User: The target is a transposase zinc-binding domain-containing protein from Bacillota.

Target: MCKSCFVLRELFTAAISDAHQKYIPTISFIKEMIKQQRLELYAGDCPLEEVARHLSEEIHYTVRHYLRCKSCKQYFFIGACIRGTPIYKTIESINDVNVKNMWGNYGSLYETKRST

Starting antibody Fv, numbered sequentially along each chain: VH: QVQLVQSGAEVKKPGASVKVSCKASGYTLTSLNINWMRQAPGQGLEWMGWINPSLGLIKYADKFQGRVTFTLDTSISTAYMELSRLRSDDTAVYYCARASKNEGFTIAYWGQGTLVTVSS VL: DVVMTQSPLSLPVTLGQPASISCRSSQSVLDDKGNTYLHWYLQKPGQSPQLLIYKISNRASGVPDRFSGSGSGTDFTLKISRVEAEDVGVYYCMQDSREPFTFGQGTKLEIK

The two are predicted to dock like this:
């Protein structure tokens, strides 16, 4: 059990029972973990602080974020639709197909492309 | 010119499975959910769940959890719904549907429906 | 689950006369963004449902202006100002603010 990220795994498990109510608080918790250097935003449609605006403006149907533990490299996925229950997943791996259709390019995945 | 074209009618015996296809044309599969509904003869509409192509995520209505599977084949722009352990009360027209961006992302494009008849 | 209750379930109407269909939700369908995702569909005989009204009062593309929607809270209404022969079918209200997404029982409109 990774001491750096296990609490996010437990939070995701708890969030499923009240998914709509827990989405924004979970995003806030993730932002704090990133500030503490425990997680990184690996790939995201938008900055985490803009999620509420994107959902209320309904410009895009989905808002997706992949997070990676900086210690054990565990991946987490958090996603929302403007029509549906938010999704919280601990995931084993990410490949280019998973992120191909994202409408934004935020996170460490994209940093090497930006430098070129 | 969004169009959802479903596979043809099926007759099944109790205990069998059925797999209904829903092919998208006039667009590629996108970030929008593909919803599945059914309508028993002479009855109203019932939501079965959705699959999101971009998220690779699935939501099943609780009533169908454990019996229904949604899948995608993005290479041919086709979604599938498979319902197992069929019962006579699964006799219905099954629809796929997705939202229209121009109608506030409200479900607006429906397939033509696939009649599944379950009888002994 | 949000239960959607329609009234009446059967609606015989004289051609050219107005019609009104009520839909009541068992709980609020206002989402956390301030939107109410309450929609109306028409299913003509032998056809798939077609969207008429979305988000209470917005007409879908190609829907005649004789159709209008209104309501707030848990009480919603679809109105047809002058019923035409092509309006025959079953009308459903539907909400997708909360999962599971739910439909009303349907209102069968017939010309008498």
């Amino acid at each position: 059990m990774c001491k750096s990220c296990f609490v996010l795994r437990e939070l995701f498990t708890a969030a499923i029972s009240d998914a709509h109510q827990k989405y924004i608080p979970t995003i806030s918790f993730i932002k704090e973990m990133i500030k503490q250097q425990r997680l990184e935003l690996y790939a995201g449609d938008c900055p985490l602080e803009e999620v509420a605006r994107h959902l209320s403006e309904e410009i895009h149907y989905t808002v997706r974020h992949y997070l990676r533990c900086k210690s054990c490299k565990q991946y987490f996925f958090i996603g929302a639709c403007i029509r549906g229950t938010p999704i919280y997943k601990t995931i084993e791996s990410i490949n280019d197909v998973n992120v191909k259709n994202m409408w934004g390019n935020y996170g460490s995945l994209y940093e090497t492309k930006r430098s070129t | 010119q969004v169009q959802l074209v479903q596979s043809g009618a099926e007759v099944k015996k109790p205990g069998a499975s059925v797999k209904v296809s829903c092919k998208a044309s006039g667009y590629t599969l996108t970030s929008l959910n593909i919803n599945w509904m059914r309508q028993a003869p002479g009855q109203g509409l019932e939501w079965m769940g959705w699959i999101n192509p971009s998220l690779g995520l699935i939501k099943y209505a609780d009533k169908f959890q454990g019996r229904v599977t949604f899948t995608l084949d993005t290479s041919i722009s086709t979604a599938y719904m498979e319902l197992s352990r069929l019962r006579s009360d699964d006799t219905a027209v099954y629809y796929c549907a997705r939202a229209s961006k121009n109608e506030g992302f409200t479900i607006a494009y429906w397939g033509q429906g696939t009649l599944v008849t379950v009888s002994s | 689950d949000v239960v959607m209750t329609q009234s009446p379930l059967s609606l015989p109407v004289t051609l050219g006369q107005p019609a009104s269909i009520s839909c009541r939700s068992s709980q609020s369908v206002l989402d956390d963004k301030g939107n109410t995702y309450l929609h109306w569909y028409l299913q003509k005989p032998g056809q798939s449902p077609q969207l008429l009204i979305y988000k209470i009062s917005n007409r879908a593309s190609g829907v005649p202006d004789r159709f209008s929607g209104s309501g707030s809270g848990t009480d919603f209404t679809l109105k047809i100002s002058r019923v035409e022969a092509e309006d025959v079918g079953v009308y459903y209200c539907m909400q997708d603010s909360r999962e599971p997404f739910t439909f009303g029982q349907g209102t069968k409109l017939e010309i008498k």

Advisor: All structures and binding effects here are computed predictions, not laboratory measurements.

User: What does heavy L32V with light K33N/E99S do?

Advisor: Heavy L32 rests on target Y61, light K33 on target L55 and S56, and light E99 on target G84 and T85, hydrogen-bonding to T85. The variant is expected to be a weaker binder than the start, which remains the baseline. Its placement is too uncertain to show why.

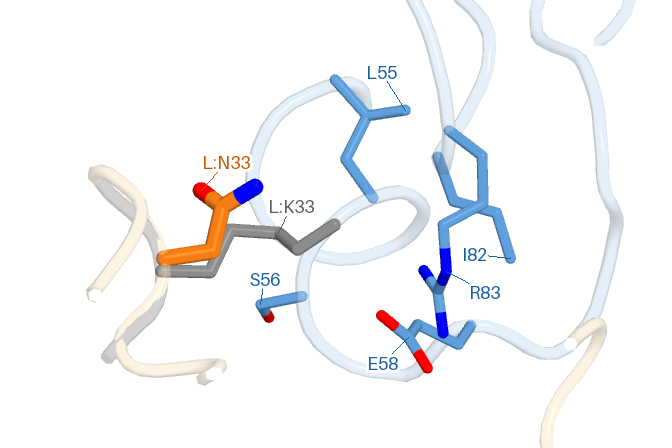
Light K33N overlaid on the baseline pose near target L55 and S56, with the old side chain gray, the new orange and target residues blue. Here and below, any dashes link polar atoms that lie close in one sampled model; a bond that most other predictions lack is treated as absent in the text.

User: And light K33N/E99S alone, replacing the same light-chain contacts?

Advisor: This too is expected to be a weaker binder, with no reliable pose. The loss therefore doesn't require heavy L32V; perhaps serine is too short to reach target T85.

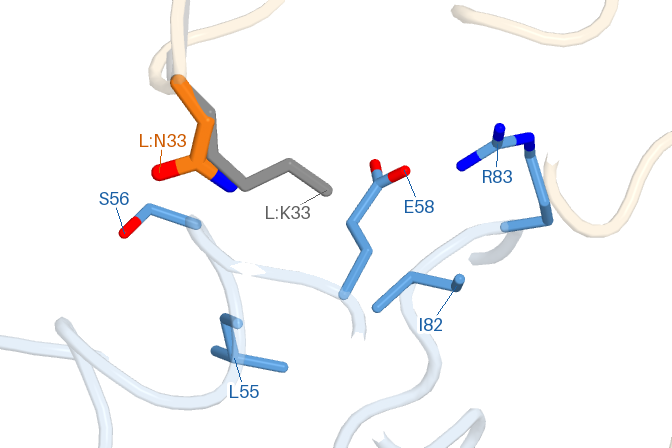
Light K33N superimposed on the baseline beside target L55, S56 and E58.

User: What about light K33N/Y37F?

Advisor: Light K33 meets target L55 and S56, while light Y37 hydrogen-bonds to target E58 and R83. A weaker binder is expected. The pose is unresolved, but phenylalanine lacks the hydroxyl for those bonds, which may matter.

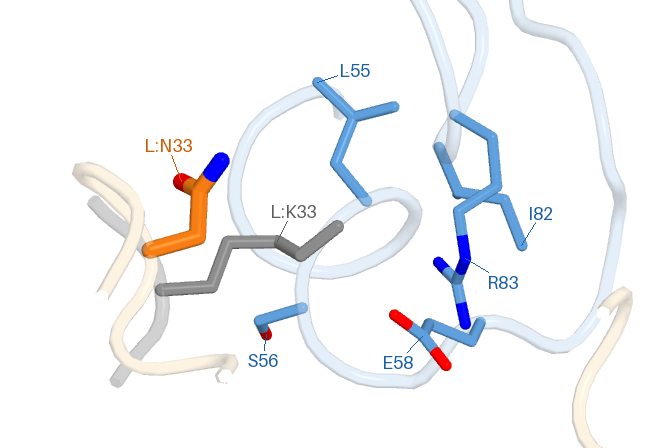
Light K33N in the baseline pose, with target L55, S56 and R83.

User: The next round combines heavy N33A and light N35K. What happens?

Advisor: Heavy N33 hydrogen-bonds to target Y61 and the R83 backbone; light N35 only grazes target E58. This is expected to be a much stronger binder and becomes the baseline. Alanine still touches Y61, while lysine lies against E58 and bonds to the target's S56 backbone. Heavy W50 gains contact with target C81 and R83, possibly because alanine makes room, though neither substitution is tested alone.

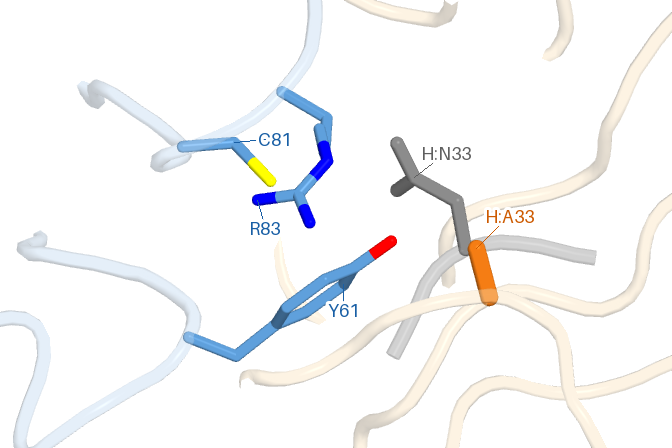
Heavy N33A beside target Y61, C81 and R83.

User: How does heavy L32I with light D96Q compare?

Advisor: Heavy L32 touches target Y61, and light D96 forms a salt bridge with target R83. The pair is expected to give a far weaker binder. Isoleucine keeps the Y61 contact, but neutral glutamine trades the salt bridge for a hydrogen bond, and heavy W50 loses its new contacts. The missing charge is a plausible cause.

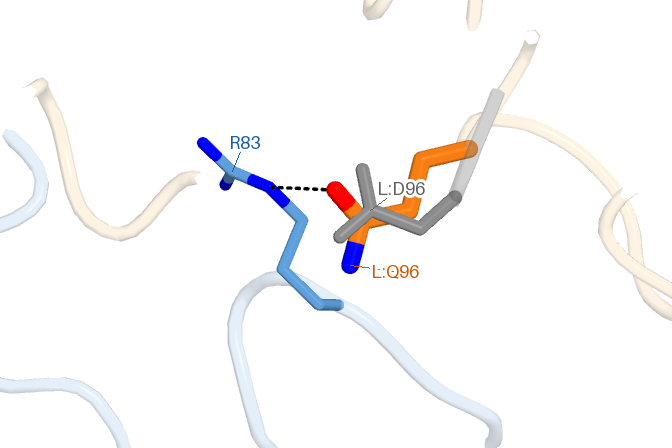
Light D96Q next to target R83.

User: And light K35N/Y37F?

Advisor: Light K35 bonds to the target's S56 backbone, and light Y37 to its E58 and I82 backbone. A much weaker binder is expected, so the baseline stays. No dependable pose emerges, although the lost hydroxyl is again a suspect.

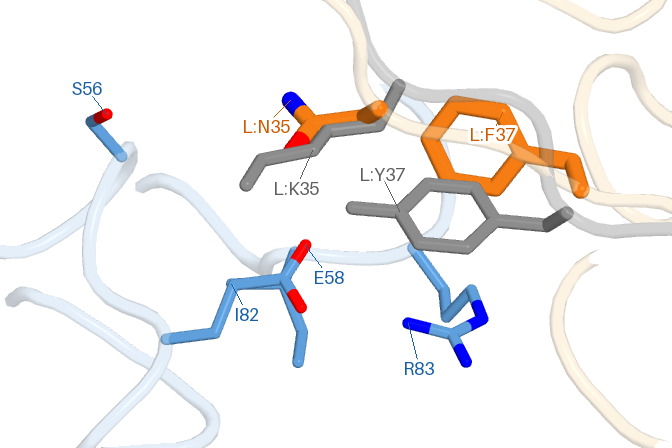
Light K35N/Y37F overlaid on the baseline near target S56, E58, I82 and R83.

User: What comes of heavy L57V with light D31M?

Advisor: Heavy L57 sits against target I87, and light D31 just brushes target I82. The result is expected to be a stronger binder, and both substitutions carry forward. Valine retains I87, while methionine reaches target H20. An uncharged side chain may suit that patch better, but the two contributions can't be separated.

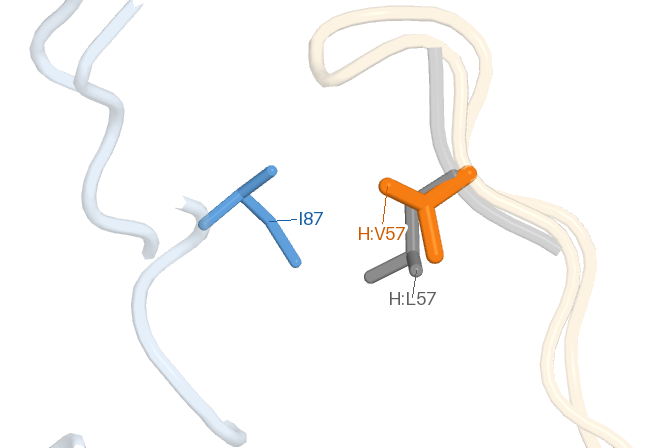
Heavy L57V beside target I87.

User: What about light D32Q/D96W/E99L?

Advisor: Light D32 skims target H20 and Q21, light D96 pairs with target R83, and light E99 bonds to target T85. This is expected to be a far weaker binder. Its contacts are uncertain, but tryptophan and leucine cannot recreate the salt bridge and side-chain hydrogen bond, which probably hurts.

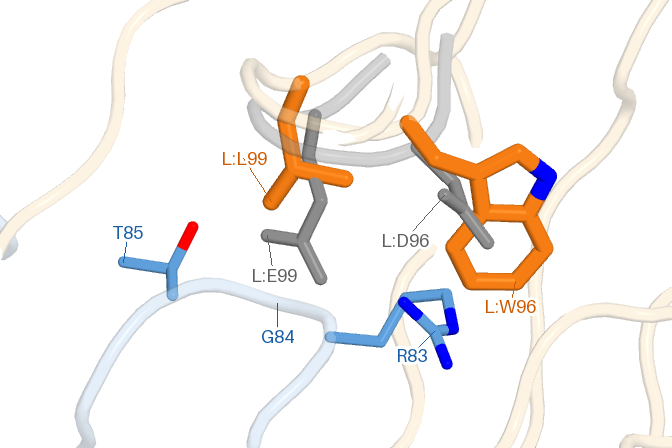
Light D96W/E99L with target R83, G84 and T85.

User: And light K35N/E99S?

Advisor: Light K35 contacts target S56 and E58; light E99 contacts target G84 and T85. The expectation is a much weaker binder, without a trustworthy pose to explain it. Both original side chains are long, so lost reach is one possibility.

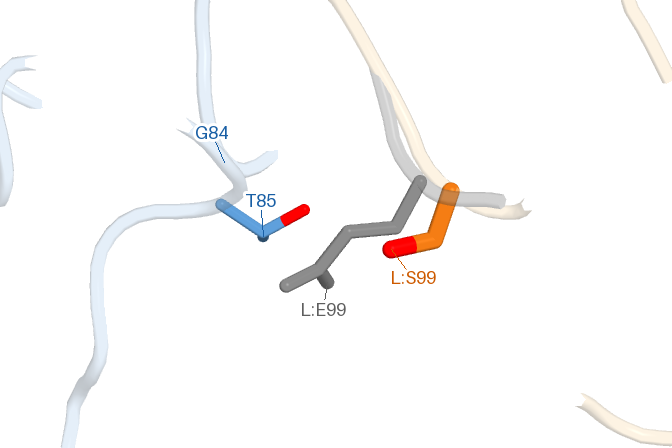
Light E99S placed in the baseline pose by target G84 and T85.

User: How does light K33N/D96S/E99S fare?

Advisor: Light K33 now only grazes target L55, E58 and I82, while light D96 and E99 hold target R83 and T85. It is expected to be a far weaker binder, leaving the baseline unchanged. The placement is unclear, but removing both acidic partners likely contributes.

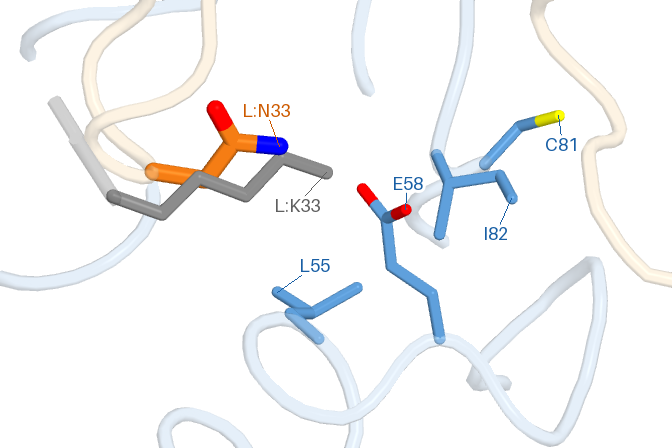
Light K33N superimposed on the baseline near target L55, E58 and I82.

User: What does a round with light M31F/K33N/K35N give?

Advisor: Light M31 leans on target H20, light K33 makes only glancing contacts, and light K35 engages target S56 and E58. This is expected to be a stronger binder and becomes the baseline. Phenylalanine spans target H20, I82, R83 and G84. Light N33 and N35 bond to the backbones of target L55 and S56, respectively, and light D32 gains a bond to H20. Both asparagines also appear in losing variants, so their value may depend on their neighbours, perhaps with the ring seating this loop.

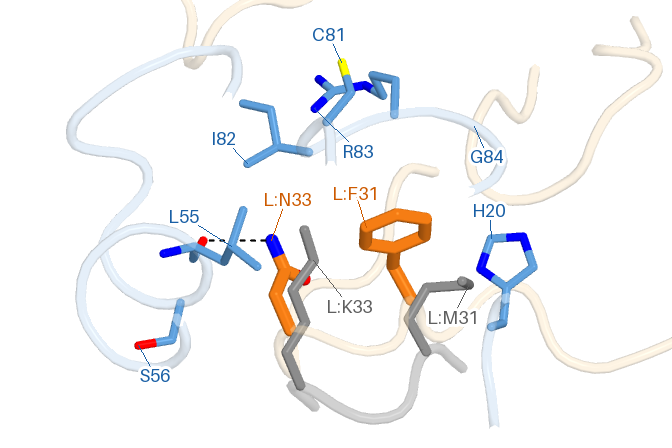
Light M31F/K33N among target H20, L55, S56, I82, R83 and G84.

User: And light F31H/Y37F?

Advisor: Light F31 covers that patch around target H20, and light Y37 bonds to target E58 while lying against R83. A much weaker binder is expected. The pose shifts: histidine meets target Y61, and light F37 finds no steady partner. Every variant containing Y37F loses, suggesting the hydroxyl helps, although it never changes alone.

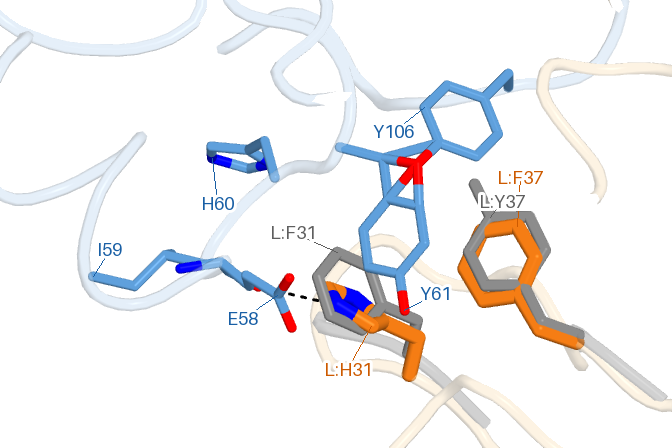
Light F31H/Y37F near target E58, H60 and Y61, with the old binder overlaid on the new pose.

User: What about heavy S31T with light N33M/K55H?

Advisor: Heavy S31 brushes target Y61, light N33 bonds to the target's L55 backbone, and light K55 forms a salt bridge with target E58. The variant is expected to be a far weaker binder. Threonine changes little, methionine keeps the packing without the bond, and histidine bonds to target R83 instead. Light F31 also loses R83 and G84. Disrupting the polar anchors probably contributes.

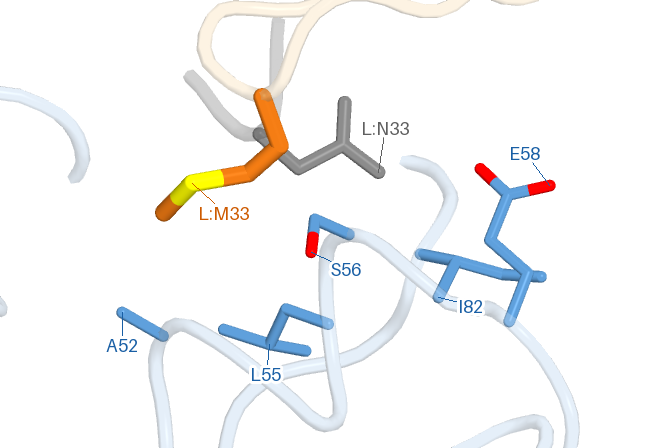
Light N33M beside target L55, S56 and E58.

User: How does light Y37D/D96E do?

Advisor: Light Y37 touches target E58 and R83, and light D96 pairs with R83. This is expected to be a weaker binder. Both new acids form salt bridges with R83, but light D37 sits near the negative E58. Repulsion and the lost ring may outweigh the added bridge.

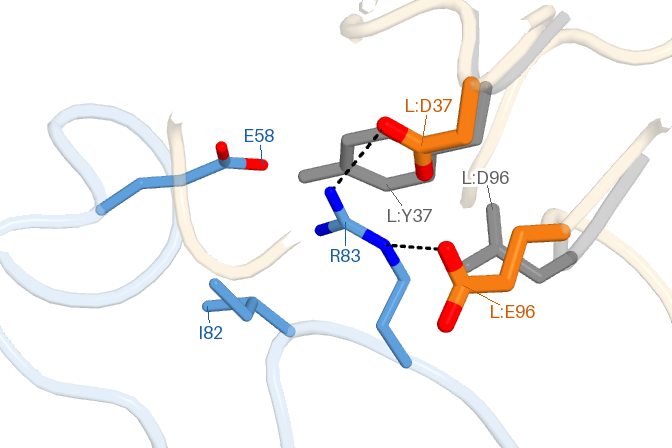
Light Y37D/D96E with target E58, I82 and R83.

User: And heavy L32W/L55A?

Advisor: Heavy L32 rests on target Y61, while heavy L55 nestles among target T62, F77, G79, A80 and I87. A far weaker binder is expected, and the baseline holds. No reliable pose results; tryptophan may crowd Y61, or alanine may leave the largely nonpolar patch uncovered.

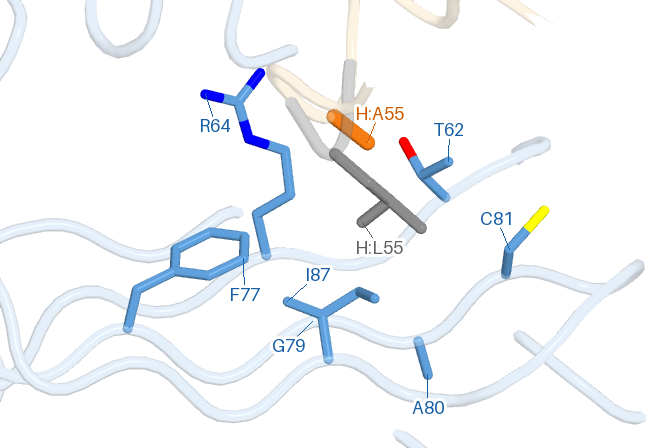
Heavy L55A facing target T62, F77, G79, A80 and I87.

User: Which design is best overall, and what does this target want?

Advisor: The best carries heavy N33A/L57V and light D31F/K33N, and is expected to be a much stronger binder than the start.

Its sequence: VH: QVQLVQSGAEVKKPGASVKVSCKASGYTLTSLAINWMRQAPGQGLEWMGWINPSLGVIKYADKFQGRVTFTLDTSISTAYMELSRLRSDDTAVYYCARASKNEGFTIAYWGQGTLVTVSS VL: DVVMTQSPLSLPVTLGQPASISCRSSQSVLFDNGNTYLHWYLQKPGQSPQLLIYKISNRASGVPDRFSGSGSGTDFTLKISRVEAEDVGVYYCMQDSREPFTFGQGTKLEIK

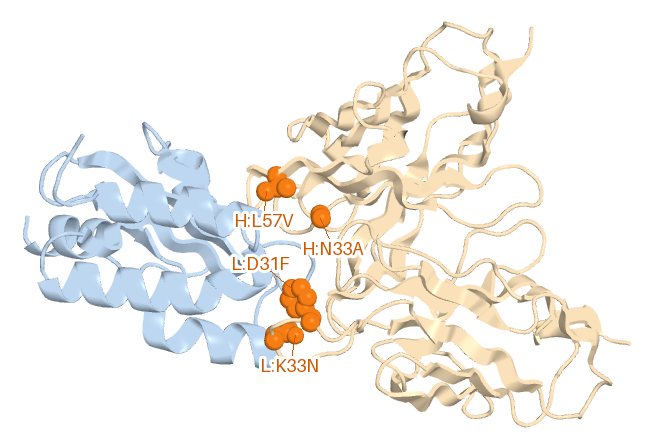
The final complex, with the target pale blue, the binder pale orange and side chains differing from the start as orange spheres.

The predictions favor gripping the target's loops around E58 and R83 with complementary charges: light K55 for E58, light D96 for R83, and light Y37 touching both. They also favor phenylalanine at light 31, asparagines beside it at light 33 and 35 for backbone hydrogen bonds, and light E99 reaching target T85.

On the heavy chain, they favor nonpolar packing: L32, a small A33 and F105 against target Y61, W50 against target R83 and G84, and heavy L55 and V57 on the target's strands.

Although the evidence comes from combined substitutions, the predictions argue against neutralizing light 96, shortening light 99, removing the light Y37 hydroxyl, placing an acid beside target E58, or enlarging heavy 32 while shrinking heavy 55.